A nanobody against the archaeal toxin ParE

The surface this nanobody covers on ParE, the toxin of an archaeal parDE toxin-antitoxin system, is a patchwork of strands, helices and loops, with nonpolar side chains lying among charged ones.

Target: MPDERIRKVVFLDKKVEAAYLKLADATSEEQRLHSQLEEAFKELKKSNERGIKIPSKLWPKEYARLGIDNLWKYDMDNGWRLIYTLSGDKIEVMVIILEWFGHKEYAKRFGYKVG

Starting nanobody: EVQLVESGGGLVQTGDSLRLSCAASGSIDDTYNVAWFRQAPGKQRELVARVFAGGAPQYADFAKVRFTISRDTAKQTVYLQMSSLRPEDTAVYYCAVFEGFSPYWGQGTQVTVSS

The two are predicted to dock like this:
Amino acid sequence: MPDERIRKVVFLDKKVEAAYLKLADATSEEQRLHSQLEEAFKELKKSNERGIKIPSKLWPKEYARLGIDNLWKYDMDNGWRLIYTLSGDKIEVMVIILEWFGHKEYAKRFGYKVG
Amino acid sequence: EVQLVESGGGLVQTGDSLRLSCAASGSIDDTYNVAWFRQAPGKQRELVARVFAGGAPQYADFAKVRFTISRDTAKQTVYLQMSSLRPEDTAVYYCAVFEGFSPYWGQGTQVTVSS
């Protein structure tokens, strides 16, 4: 059945929010990242199916400390990944933004061998 | 460094209400993710409720109907209002303040619910 709940984006804390906003006024590359994140937020407000759920056995220890029970990634251009968790009830879903990485930093955080 | 002191725990009967308080030695402003966790004997510490920097609350499934988290920034205090308490709510309740993914814990307050 389609999920008709209202979806909103919430940042983990003000430091994450500030990091997002700062990209808009930085270099051209950072402004492009800001636009990609903005598009990702819009897509994630539409449906959970826009991202990929990360199995719990693959979670870095940092995320487990939050006491969350789900972790997701959203793939963006140039190897960037947005990491988020979902929380919700019968009426609404919060998309909680945790952090984002370029492909090299993402591989390091998640423990993938590079090359 | 933030020091946290929980209070308001005690021995109560099934169906009773309690309000837990978490007083901070430093400022608990909108930059922090603030949460209540609990730990029953022989079990892992689990999230009860969280308030994100923007004020949005998150609740564990067992808490969604019966518990309410709130924050009074003027008093630098976070509250957990618990109603309709059950024996399975028996645990040490911990306040936590998160700087990113790193929690600062209080000493905990014991809640015991008799049948």

Numbering runs sequentially along each chain, without an antibody scheme. The target offers V10, M94 and I96 on strands, L12 and D13 in a loop, K14 and K15 on a helix, and a helical stretch bearing E62, Y63, R65 and L66. Structures and binding outcomes alike come from a model, and none is measured in the lab. Each variant is made from the current lead, at first the starting nanobody, and its changes are kept only if it scores better. Changes always refer to the nanobody.

1. What happens with G100→A and F101→M in CDR3? G100 only grazes the target, while F101 lies against target L12, E62, Y63, L66, L98 and E99. The variant is predicted to bind more weakly. A100 gains a backbone hydrogen bond to target D13, but M101 keeps only E62, Y63 and L66. The narrower contact may be the cost, though the changes are not tested separately.

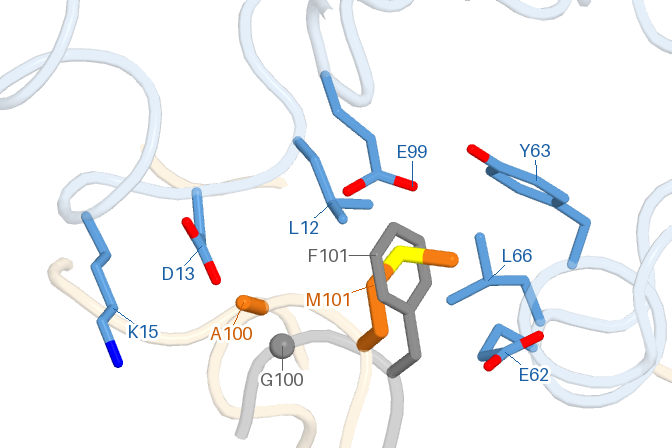
G100→A and F101→M near target L12, D13, Y63 and L66, with old side chains gray, new ones orange and target residues blue. Here and below, any dashes link polar atoms that lie close in one sampled model; a bond that most other predictions lack is treated as absent in the text.

2. How does R50→F in CDR2 fare? The arginine rests against target L66 and hydrogen-bonds to its backbone. Predicted affinity is far lower, and the model cannot place the nanobody reliably. Phenylalanine has no side-chain donor, so losing that hydrogen bond is a plausible cause.

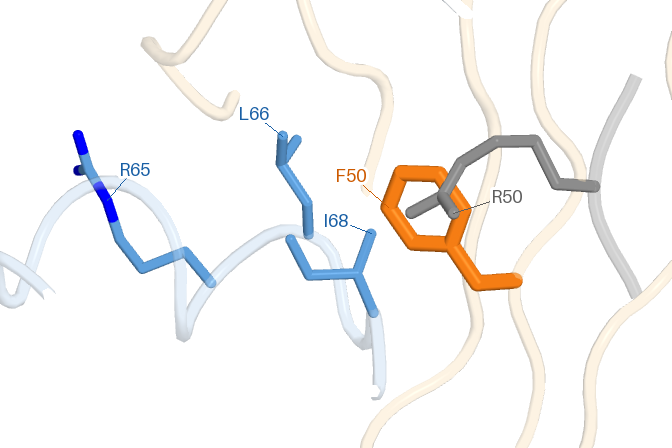
R50→F beside target R65, L66 and I68.

3. What does F101→T do alone? It puts a small polar residue where the ring spans target L12, L98, E99 and the helix around Y63. This variant is inferior by the score. T101 holds E62, Y63 and L66 and adds a backbone hydrogen bond to target R65, which nanobody P103 now touches too. Yet L12, L98 and E99 are lost, suggesting that threonine covers too little of this patch.

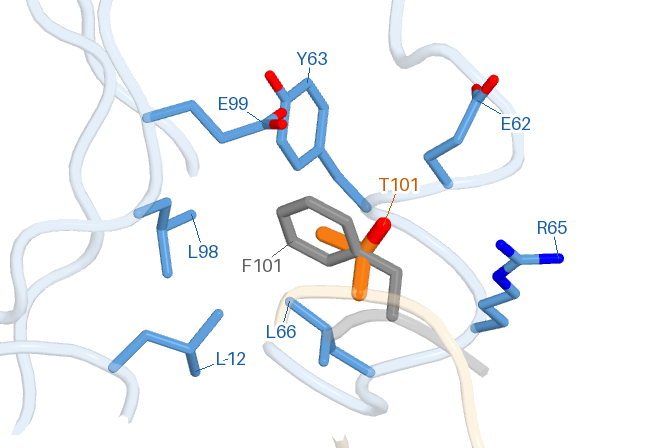
F101→T among target L12, E62, Y63, R65 and L66.

4. What follows from N33→D in CDR1, where the asparagine only brushes target L12? The variant is predicted to bind much more weakly, and no dependable complex emerges. Since the shape hardly changes, charge is the likely cause: a carboxylate may sit poorly beside nonpolar L12 and its acidic neighbour D13.

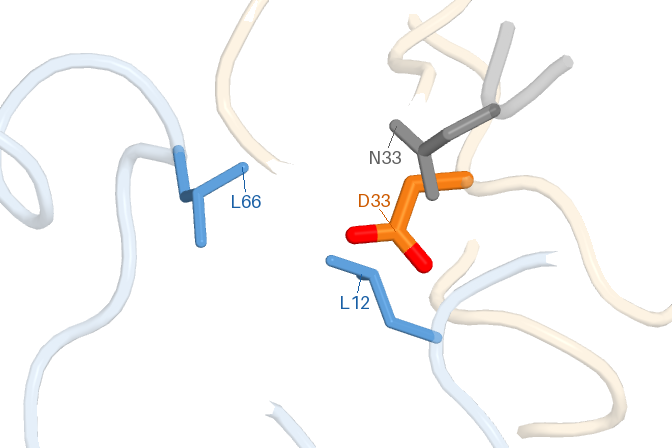
N33→D near target L12 and L66.

5. Now take T31→N in CDR1 with A53→Y in CDR2, where the old residues touch target K14 and D13 respectively. What is the result? Predicted affinity is about the same. N31 still meets K14, and Y53 reaches target F11, D13 and K14 and hydrogen-bonds to E17, while nanobody R50 loses its nonpolar contact with L66. Added contacts need not bring a net gain.

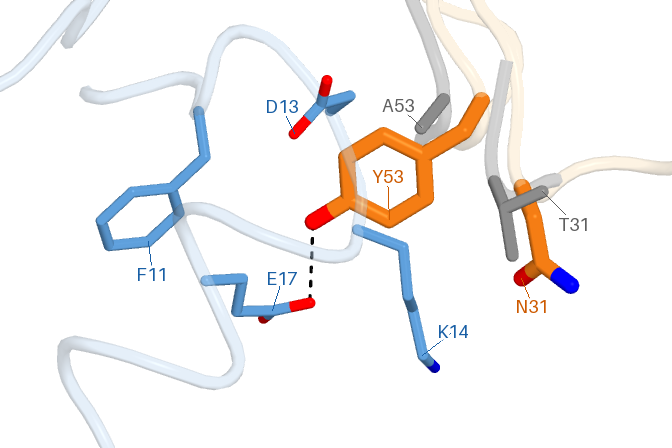
A53→Y and T31→N beside target F11, D13, K14 and E17.

6. What of F52→M in CDR2 with F98→N in CDR3? F52 covers target V10, L12, M94 and I96, and F98 leans on target R65 and L66. The score is essentially level. M52 keeps all but L12, N98 retains only a trace of contact with L66, and nanobody A53 forms backbone hydrogen bonds with target F11 and L12. These may offset the losses.

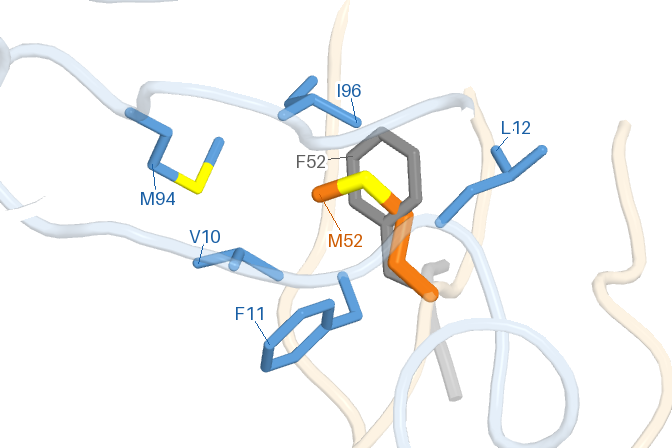
F52→M against target V10, F11, L12, M94 and I96.

7. Where do A53→L and F101→A lead? A53 touches target D13, and F101 fills the patch around target Y63 and L66. Predicted affinity falls steeply, and the nanobody's placement becomes uncertain. Since position 53 has accepted tyrosine, stripping position 101 to a methyl group is the likelier cause, although leucine may contribute.

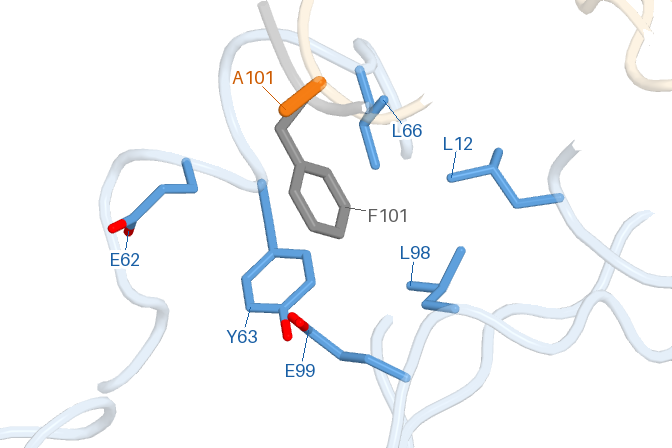
F101→A among target L12, E62, Y63, L66, L98 and E99.

8. What does P57→I do in CDR2, where the proline makes only glancing contact with target M94? The variant is predicted to bind more tightly and becomes the current lead. I57 is just as marginal, but neighbouring A56 now meets target V10, while nanobody R50 loses nonpolar contact with L66. Direct contacts do not explain the gain; removing proline's backbone constraint may let the loop settle differently.

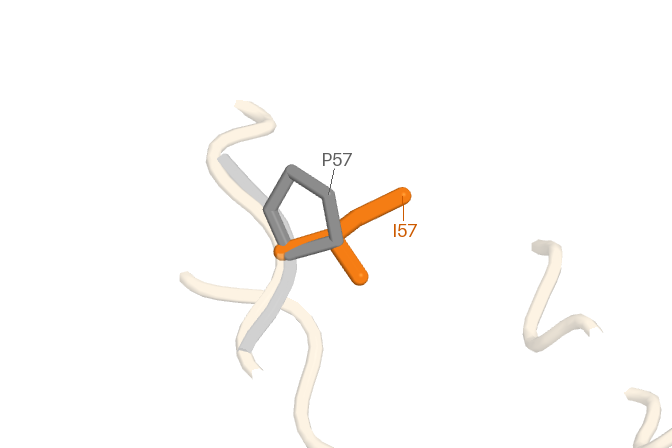
P57→I, with no target residue close enough to be drawn.

9. How do A56→T and F101→H fare together? A56 touches target V10, and F101 still spans the patch from target L12 to E99. By the score, the variant is far inferior. T56 keeps V10, whereas H101 holds Y63, L66 and E99 but gives up L12, E62 and L98. A smaller, more polar ring probably suits these nonpolar neighbours less well, though the threonine may share responsibility.

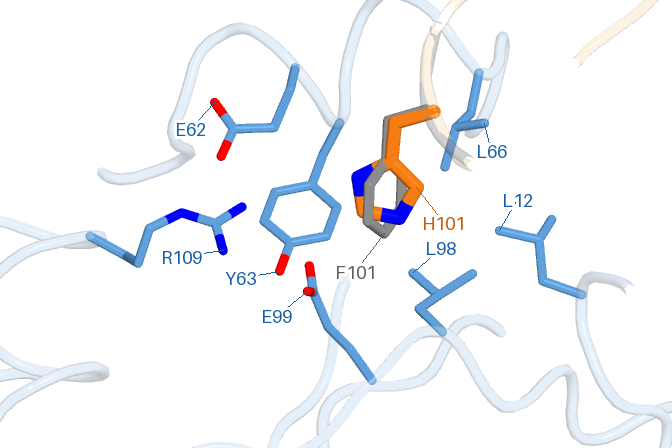
F101→H near target L12, E62, Y63, L66, L98 and E99.

10. What comes of Q58→M in CDR2, where glutamine rests on S87 of a target strand? Predicted affinity is lower. Methionine touches the same serine and finds no new partner. The contacts offer no clear explanation, though in this setting the side chain gives up its polar amide for no visible return.

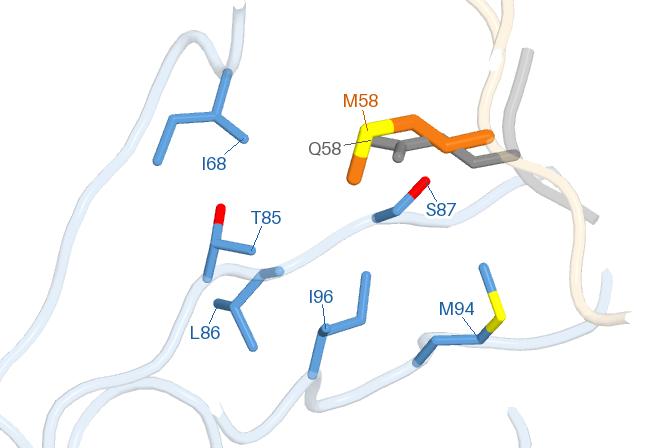
Q58→M near target I68, S87, M94 and I96.

11. Consider F52→L with G54→R, both in CDR2. In the current lead F52 contacts target V10, L12 and I96, and G54 has no steady partner. Which way does the score move? The variant is superior and takes over as the current lead. L52 sits against target L12, M94 and I96, and R54 forms a salt bridge with target E17. Nanobody D30, T31 and R50 also gain contact with K14, K15 and L66 respectively. The new charge pair is an attractive explanation, but neither change is tested alone.

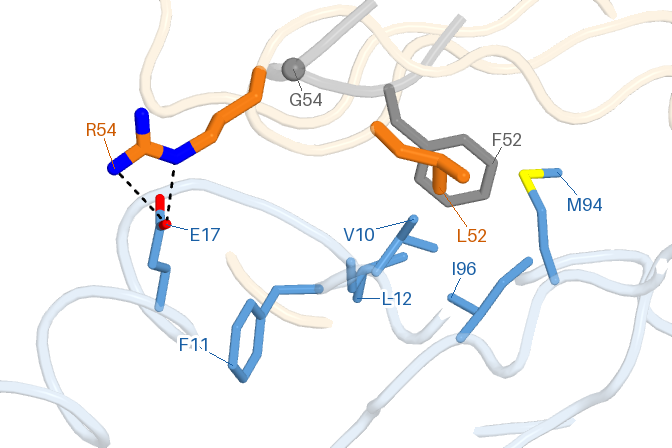
F52→L and G54→R beside target V10, L12, E17, M94 and I96.

12. What about T31→V with I57→L? T31 touches target K14 and K15, while I57 just skims target M94. Predicted binding is practically unchanged. V31 has no lasting contact and L57 stays peripheral, which suggests that neither the threonine's contacts nor the exact branching at position 57 matter much.

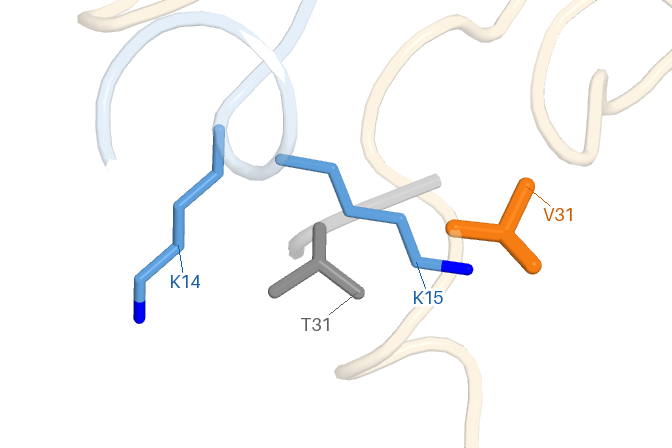
T31→V near target K14 and K15.

13. What is the effect of T31→I, N33→R and Y59→M? In this lead T31 meets target K14 and K15, N33 touches target L12, and Y59 in CDR2 grazes target S87. The variant scores about the same. I31 and R33 have no steady partners, and M59 remains marginal. Nanobody D30 loses its salt bridge to K14, but D29 makes one and Y32 also meets that lysine, so CDR1 seems able to compensate by rearranging.

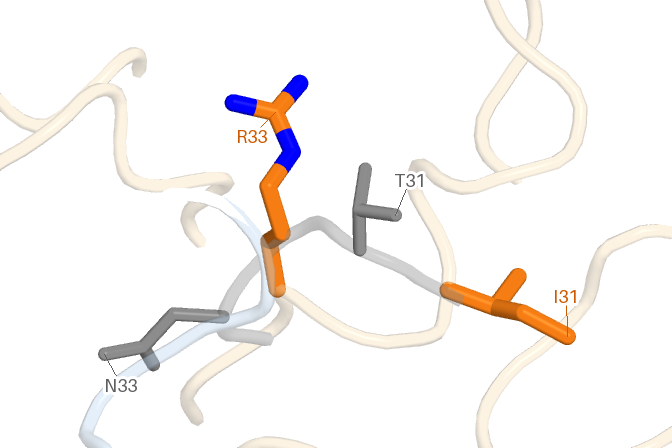
T31→I and N33→R, with the old binder laid onto the new pose and no target residue close enough to be drawn.

14. What happens with D30→G in CDR1 and F98→K in CDR3? D30 makes the salt bridge to target K14, and F98 lies on target R65 and L66. The variant is predicted to bind far more weakly. G30 scarcely reaches K14, and K98 keeps only L66. Either the lost charge pair or a positive charge placed near R65 could account for this.

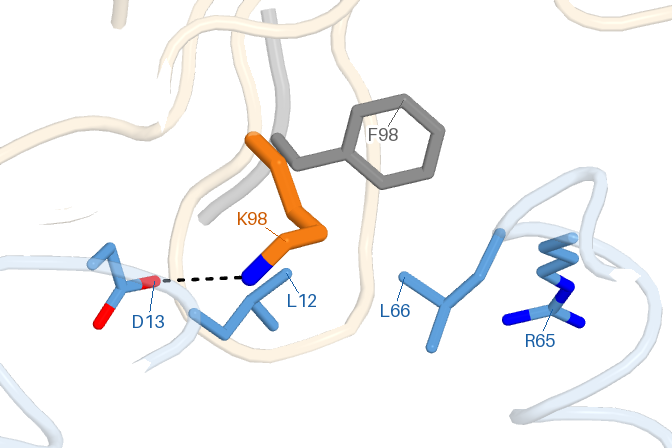
F98→K near target L12, D13, R65 and L66.

15. How does the trio L52→F, F98→Y and F101→L compare? L52 contacts target L12, M94 and I96, F98 meets R65 and L66, and F101 covers its broad patch around Y63. Predicted affinity is much lower. F52 trades M94 for V10, Y98 hydrogen-bonds to the backbone of R65, and L101 keeps only E62, Y63 and L66. Nanobody D30, T31 and R50 lose nonpolar contacts as well, so the cost cannot be pinned on one change.

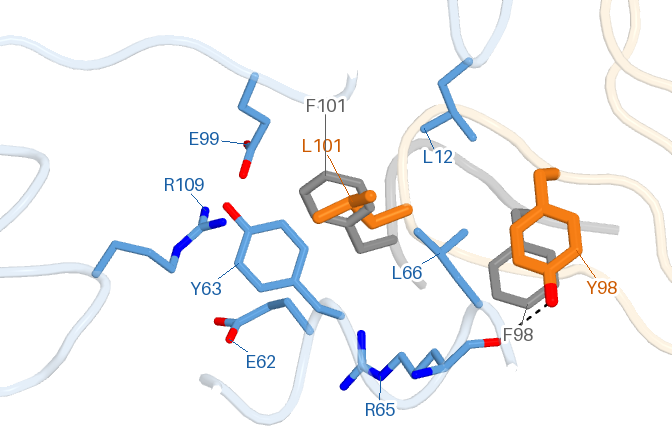
F101→L and F98→Y among target L12, Y63, R65 and L66.

16. What does L52→G do at the spot where leucine meets target L12, M94 and I96? The score ranks it far below the current lead. Glycine retains only faint contact with L12. Phenylalanine, methionine and leucine all cover this nonpolar patch, and removing the side chain probably leaves a gap.

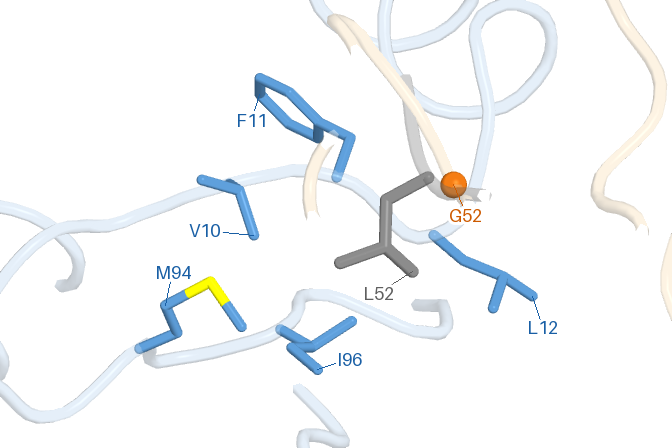
L52→G over target V10, L12, M94 and I96.

17. What results from Q58→M, E99→Y and F101→L? Q58 now touches target S87 and I96, the nanobody's E99 in CDR3 only brushes target K15, and F101 holds its usual patch. The variant is predicted to bind more tightly and becomes the current lead. M58 adds target I68, and Y99 lies against K15. L101 contacts target E62, Y63, L66 and E99, with a backbone hydrogen bond to R65. Nanobody D30 and N33 gain hydrogen bonds to K14 and D13 respectively. M58 and L101 have each appeared in inferior variants, so the gain may come from the tyrosine or from how the changes fit together here.

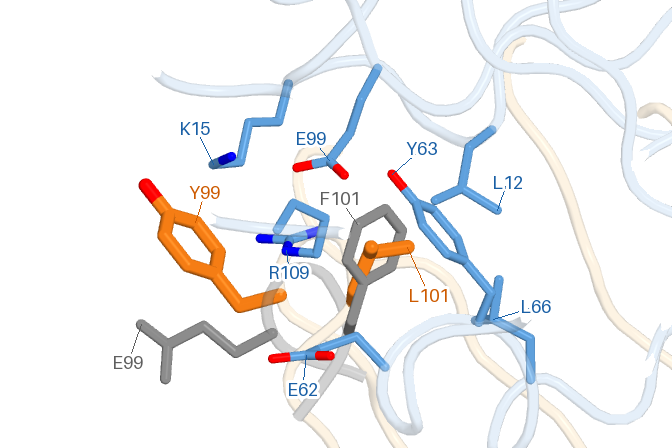
F101→L and E99→Y near target K15, E62, Y63, L66 and E99.

18. How do F98→L and S102→G in CDR3 fare? F98 rests on target L66, and S102 lightly touches target R65. Predicted affinity drops sharply. L98 has no steady contact, G102 stays marginal, and nanobody D30 and T31 lose contacts with K14 and K15. A shorter side chain and a more flexible backbone may shift the whole fit, but their effects cannot be separated.

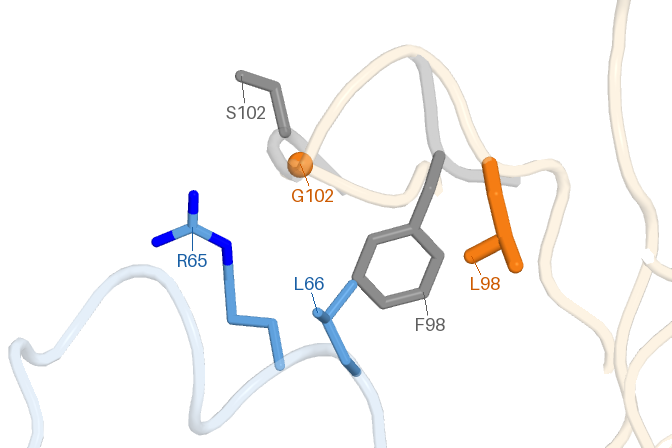
F98→L and S102→G beside target R65 and L66.

The best design overall is variant 17, which carries F52→L, G54→R, P57→I, Q58→M, E99→Y and F101→L. Its interface is modelled with confidence, and it is predicted to bind far more tightly than the starting nanobody.

Final nanobody: EVQLVESGGGLVQTGDSLRLSCAASGSIDDTYNVAWFRQAPGKQRELVARVLARGAIMYADFAKVRFTISRDTAKQTVYLQMSSLRPEDTAVYYCAVFYGLSPYWGQGTQVTVSS

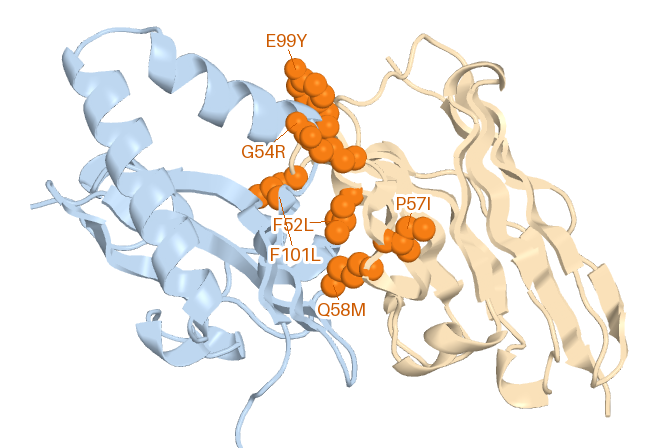
The final complex, with the target pale blue, the nanobody pale orange and the side chains that differ from the start as orange spheres.

What, then, does this target want? The predictions favor covering two largely nonpolar patches. Nanobody position 52 needs a substantial hydrophobic side chain over target V10, L12, M94 and I96, and position 101 needs one against Y63 and L66: phenylalanine, or leucine in the final combination. Between them, R50 supplies a hydrogen bond to the backbone of target L66. Phenylalanine is the safest choice at 98, although asparagine is tolerated in one pairing.

Around these patches, the predictions favor an acidic CDR1 residue facing target K14, arginine at 54 facing target E17, and isoleucine or leucine in place of proline at 57. Y99 against target K15 and M58 are supported only together with L101, while position 31 is permissive. The choices to avoid are phenylalanine at 50, glycine at 52, aspartate at 33, and small or polar residues at 101.